The target is a DUF600 family protein from Saccharopolyspora.

Target sequence: MTAPLQLSPEQQNELLSDLTLRLVEALPEQGWTKLVLEYRHVGKHIQTSVGLITENNEIQHWDPPAYIWRYFQTLRHGMYTEGQGTWFSIQFTVDQPDTYRVQYNYEVEPKWGTPSAEEFQVDLERYPRTDEHMPAWFREKIS

Starting nanobody, numbered sequentially: DVQLQASGGGSVQAGGSLRLSCVASQNLDNGYILGWYRQVPGSQRERVALIDSSGSVYAGSVEGRFTISRDNAKNSIYLQMNNLKPEDSAVYYCRALRQKGYWGQGTQVTVSS

The two are predicted to dock like this:
């Protein structure tokens, strides 16, 4: 990649706000209190989950528009910092009616099915890490 | 913190028009979702219109009649409301949202049949 793809903090906020608007547009106007999206990514391995919490604290089945997952792919790529890699998972929460929160995971192995060693090697080739920015669990996957 | 000041409400006959304005205390960059909600007593605030850098979305009940716009140079958000109906009567609140959300104080719109 020859163009700088690192997103500024402002560009990150614009992407997150646009994602929120698309989700609010797709969500029911009432009947829910919280939407939780989880997106876990390493190499070519992507694992997602969706929880729409009702007013009765039950989880209702709900599928976001498929294109919203590309926001996380773009964000992950744009948050790579030279020598430091990028995050492995994100939890994105929307509280009724439209407030969002994000939590990025750079450190802990996500709860996922076991990705192959190849996926971790591919991720390291695309998003290089120095030793000080390589979590021990990640290093174990590529050895 | 962002302070939002809404104005432009009033009383009109059905079929009439009003233009609401909302002035922010600081610049609203392209990272904000901006918009309008409305509320009748005893009900939750409902979305009327939202706008960001990618476009706008409207509640079905107002689509084709209301238009949201922004003027970043004036730190302002507008809602043009045409062909008003009695069911549009409510307190209208402007909204500015990035990660943290802010509300205006509201402006009353009353539509007589």
């Amino acid at each position: 990649m020859t163009a700088p793809l690192q997103l500024s903090p402002e560009q990150q906020n614009e992407l997150l706000s646009d994602l929120t608007l698309r989700l609010v547009e797709a969500l029911p106007e009432q009947g829910w209190t919280k939407l939780v999206l989880e997106y876990r990514h390493v190499g070519k391995h992507i694992q997602t989950s969706v929880g729409l919490i009702t007013e009765n604290n039950e989880i209702q089945h709900w599928d976001p528009p498929a294109y919203i997952w590309r926001y996380f792919q773009t964000l992950r790529h744009g948050m790579y910092t030279e020598g430091q890699g990028t995050w492995f998972s994100i939890q994105f929460t929307v509280d009724q009616p439209d407030t969002y929160r994000v939590q990025y995971n750079y450190e802990v192995e996500p709860k996922w099915g076991t990705p192959s060693a190849e996926e971790f090697q591919v991720d390291l080739e695309r998003y290089p890490r120095t030793d000080e920015h390589m979590p021990a669990w990640f290093r174990e996957k590529i050895s | 913190d962002v302070q939002l000041q809404a104005s432009g409400g009033g009383s009109v006959q059905a079929g009439g028009s009003l233009r609401l304005s909302c002035v922010a205390s600081q610049n609203l960059d392209n990272g904000y979702i901006l918009g309008w909600y409305r509320q009748v007593p005893g009900s939750q605030r409902e979305r009327v219109a939202l706008i960001d850098s990618s476009g706008s979305v409207y509640a079905g009940s107002v689509e084709g009649r209301f238009t949201i716009s922004r003027d970043n140079a004036k730190n302002s958000i507008y809602l043009q409301m045409n062909n008003l109906k009695p069911e549009d009567s409510a307190v209208y609140y402007c909204r500015a949202l990035r990660q943290k959300g802010y509300w205006g104080q509201g402006t009353q719109v009353t539509v007589s049949s």

All structures and outcomes here are computed predictions, and none has been confirmed by experiment.

## G31Y

In the binder's CDR1, G31 makes a backbone hydrogen bond to target S17. Would G31Y be predicted to outcompete the parent sequence, our best design so far? No, it would plausibly lose by a wide margin. No reliable pose emerges, perhaps because a backbone this close to the target helix leaves no room for a ring.

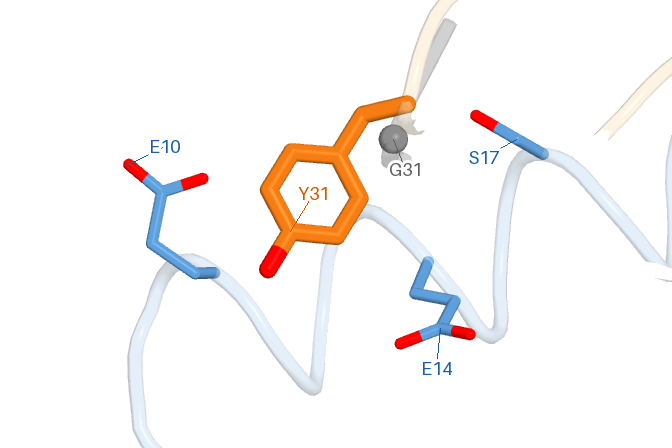
G31Y near target E10, E14 and S17, with the old side chain gray, the new one orange and target residues blue. The close-ups each come from a single predicted structure, whose polar contacts are dashed; the text counts only contacts that most of the models share.

## I33V

Also in CDR1, I33 rests against target S17, T20 and L21. Does I33V impair predicted binding? Yes, severely, and the complex can no longer be modelled with confidence. Valine is just one carbon smaller, which suggests that this patch needs isoleucine's full reach.

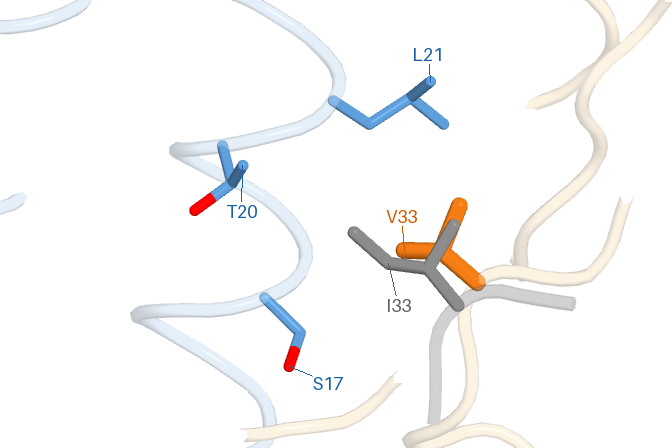
I33V near target S17, T20 and L21.

## G31D and R98H

Binder G31 bonds to target S17, while R98 in CDR3 lies against target N13. Do G31D and R98H together make a better or a worse binder? A much worse one is predicted, with no dependable pose. Aspartate may crowd the helix and repel its glutamates, but we cannot separate that from the histidine's effect.

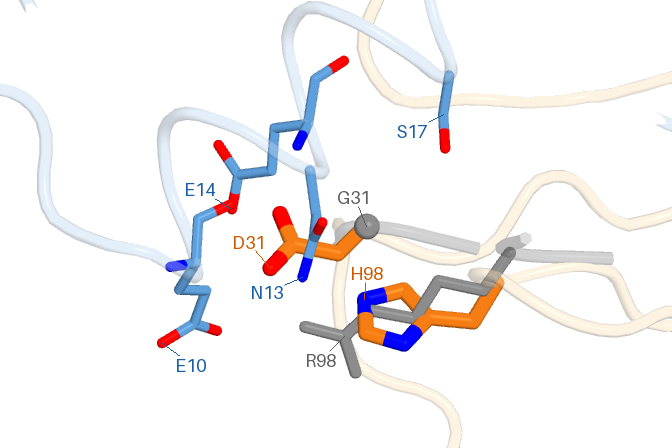
G31D and R98H overlaid on the parent's pose, near target E10, N13, E14 and S17.

## D52T and K100E

D52 in CDR2 touches target L21 and sits near a like charge, target D18. Binder K100 in CDR3 has no stable contact. Is predicted binding enhanced by D52T with K100E? Yes, greatly, and this variant becomes the parent sequence.

T52 hydrogen-bonds to D18 and packs against S17 and L21, while binder S54 gains a backbone bond to target R22. Binder E100 has no stable contact either. Trading repulsion for a hydrogen bond is a likely explanation, though neither substitution is tested alone.

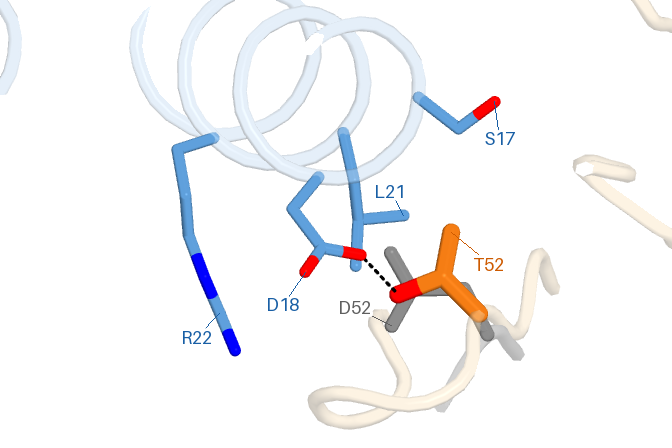
D52T near target S17, D18, L21 and R22.

## R95L

R95 in CDR3 forms a salt bridge with target D98 and a hydrogen bond to target T99. Does R95L leave the target more firmly bound in the model? Yes, more firmly, and it is carried forward.

L95 only grazes D98, so its own contacts do not explain the gain. Adjustments elsewhere may: binder Y37 moves its hydrogen bond from D98 to the backbone of target P97, binder W103 settles against D98, and binder G60 makes a backbone bond to target E29.

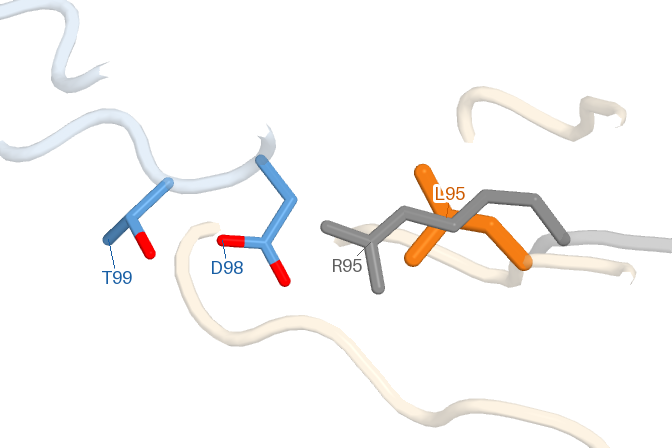
R95L near target D98 and T99.

## S56T and R98G

S56 in CDR2 skims target L21, and binder R98 lies against target N13. Would a variant with S56T and R98G be expected to beat the parent sequence? No, it would plausibly fall far behind, and its pose is uncertain. Glycine may make CDR3 too flexible, although this pair alone cannot assign the blame.

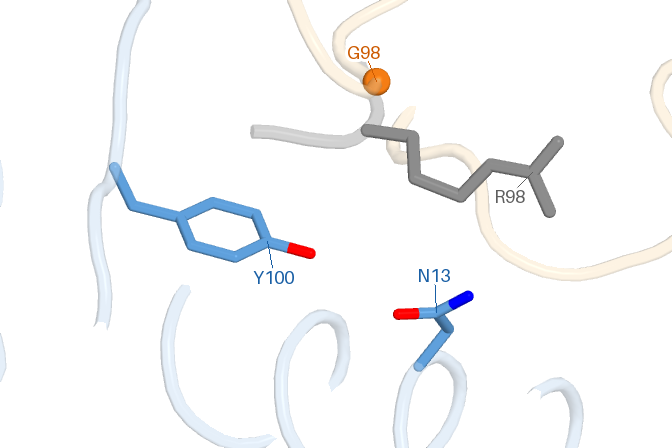
R98G overlaid on the parent's pose, near target N13 and Y100.

## L97S

L97 in CDR3 packs against target D98 and Y100. Does L97S harm predicted binding? No, it improves it, and serine joins the parent sequence.

S97 hydrogen-bonds to both the backbone and the side chain of D98, so a small hydroxyl probably suits this acidic loop better than a hydrocarbon does. The binder's framework contacts shift too: Y37 bonds to D98 again, Q44 bonds to target Q30, and R47 replaces G60 as the partner of target E29.

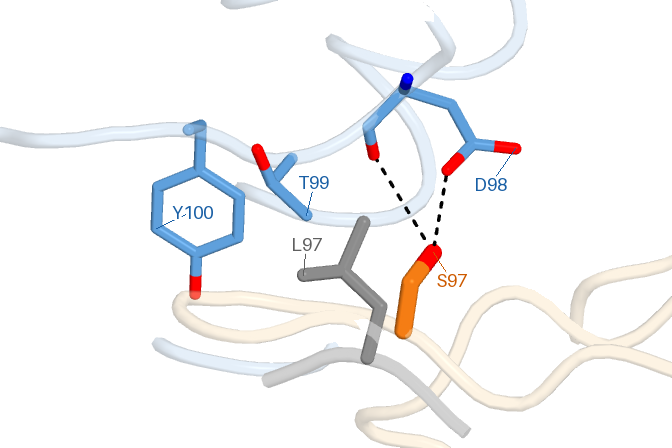
L97S near target D98, T99 and Y100.

## S54R

S54 in CDR2 touches target D18 and hydrogen-bonds to target R22. Is the binder better or worse with S54R? Neither, as predicted binding stays comparable, and the parent sequence stands. R54 lies along target L15 and D18 without forming a salt bridge. Binder N30 gains a bond to target E14, perhaps offsetting those that binder G31 and S53 lose.

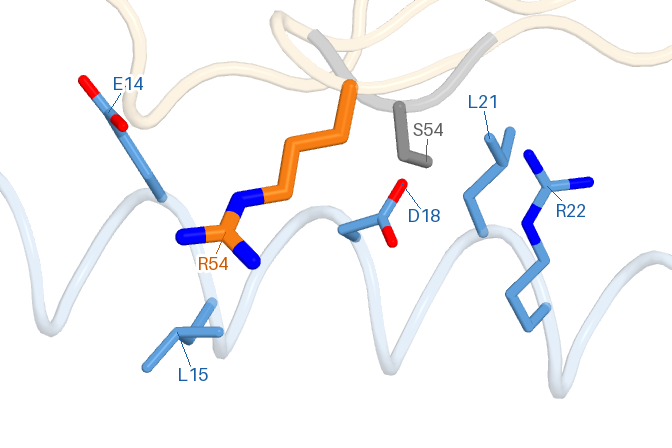
S54R near target E14, L15, D18, L21 and R22.

## S53A

Next door, binder S53 hydrogen-bonds to target E14 and D18. Does S53A enhance predicted binding? No, it is essentially unaltered, so serine stays. A53 hardly reaches E14, and the bonds from binder G31 to S17 and T52 to D18 disappear. Binder N30 again picks up E14, suggesting a polar network that can rearrange at little cost.

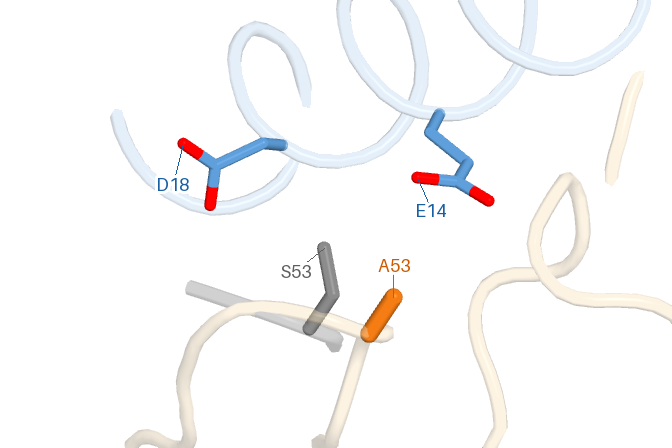
S53A near target E14 and D18.

## T52I

Binder T52 hydrogen-bonds to target D18 and touches target L21. Is the target expected to be held more firmly with T52I? No, less firmly, and threonine remains.

I52 packs against both residues but offers D18 no hydroxyl, and binder S53 and Q44 lose bonds to target E14 and Q30. Since the previous variant tolerates losing the bond to D18, the likelier trouble is extra hydrophobic bulk against a charged group.

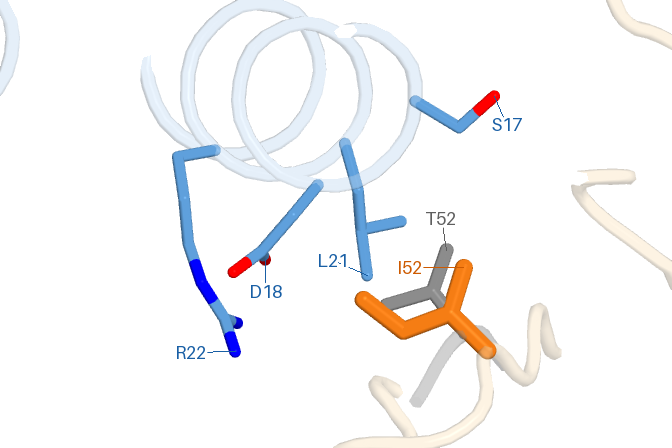
T52I near target S17, D18, L21 and R22.

## S56T

In the current parent sequence, binder S56 has no lasting contact. Would S56T by itself win out in the prediction? Plausibly not; the two look evenly matched, and serine is kept. T56 just brushes target L21 and R22. This points to R98G as the cause of the earlier pair's loss, though the parent sequence has since changed.

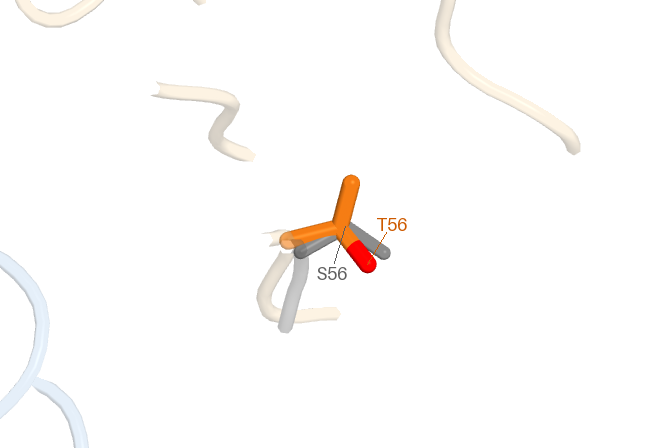
S56T, with no target residue close enough to be drawn.

## L95R and R98N

Binder L95 grazes target D98, while binder R98 now packs against target Y100 and shares a backbone-to-backbone hydrogen bond with it. Does combining L95R with R98N weaken predicted binding? No, it strengthens it, and both substitutions are carried forward.

R95 regains its salt bridge and packs against target P97 and D98. N98 keeps the backbone bond without the packing, and binder R47 meets target V24. Arginine 95 may fit better now that binder position 97 holds serine, or N98 may supply the gain; this variant cannot tell us which.

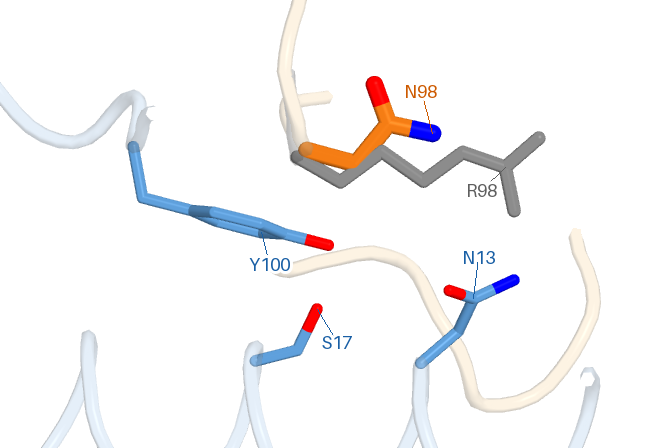
R98N near target N13, S17 and Y100.

## E100D

Binder E100 makes only glancing contact with target T99. Does E100D give a better or a worse binder? Neither, by prediction, so glutamate stays. D100 is just as marginal, and with the charge conserved at the edge of the interface, side-chain length probably matters little.

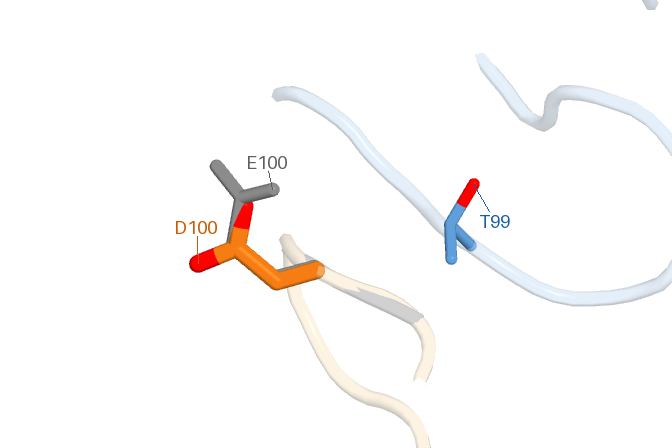
E100D near target T99.

## S54E

Binder S54 now hydrogen-bonds to both target D18 and R22. Is modelled binding enhanced by S54E? No, it is much the same, and serine is retained. E54 forms a salt bridge with R22 and a hydrogen bond to target Y71, but brings its charge close to D18. Between an acid and a base, either charge may gain about as much as it gives up.

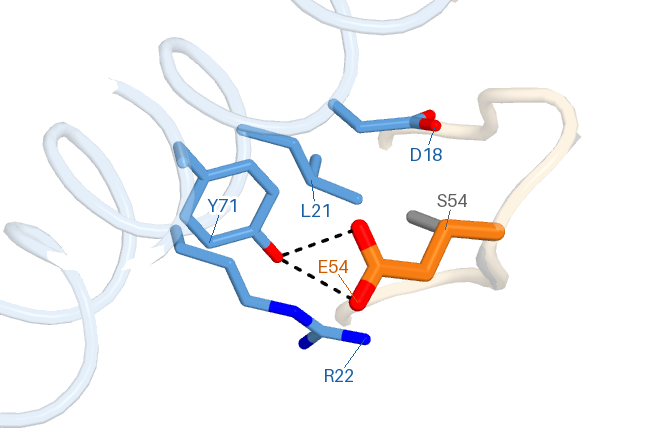
S54E near target D18, L21, R22 and Y71.

## G31A and G101L

Binder G31 holds its backbone bond to target S17, and G101 in CDR3 scarcely reaches target T99. Do G31A and G101L together give a firmer predicted grip? No, a far weaker one, and neither is kept.

A31 preserves the bond and touches target N13, and L101 packs against T99. Yet binder R95 and S97 each lose a contact with target D98, and binder R47 loses its bond to target E29. Either added side chain could be nudging the binder out of place.

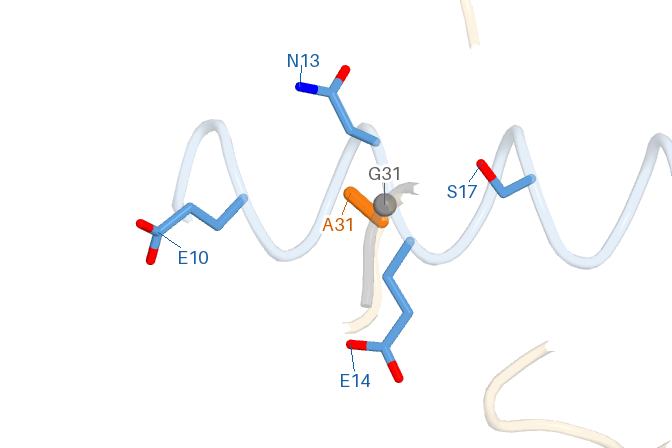
G31A near target E10, N13, E14 and S17.

## What the target wants

The best design carries D52T, L97S, R98N and K100E. It has a confidently modelled interface and is predicted to bind far better than the starting nanobody.

Final sequence: DVQLQASGGGSVQAGGSLRLSCVASQNLDNGYILGWYRQVPGSQRERVALITSSGSVYAGSVEGRFTISRDNAKNSIYLQMNNLKPEDSAVYYCRASNQEGYWGQGTQVTVSS

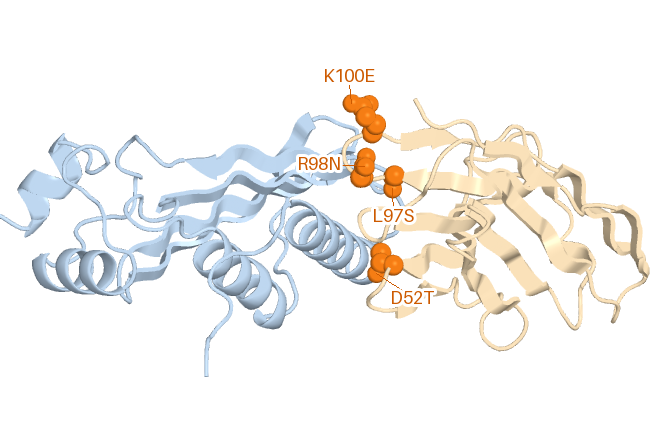
The final complex, with the target pale blue, the binder pale orange and side chains that differ from the start as orange spheres.

Along the target helix, the predictions favor close hydrophobic packing around L21, supplied by binder I33, L50 and V57, with isoleucine preferred to valine at 33. Beside target D18, they favor a small, neutral hydrogen-bonding residue, threonine, at binder position 52. Glycine is the safest choice at binder position 31, since every variant replacing it fares far worse, though only tyrosine is tested alone.

Around target D98, they favor polar partners: binder S97, supported by Y37. Binder position 95 depends on context, with leucine preferred early and arginine present in the best design. At binder position 98, asparagine or arginine can make the backbone bond to target Y100, while glycine and histidine appear only in variants that lose badly.

Binder positions 53, 54, 56 and 100 tolerate the single substitutions tried. What the predictions discourage is added bulk at binder position 31, and possibly 101, a shorter side chain at 33, and a large hydrophobe or, probably, an acid at 52.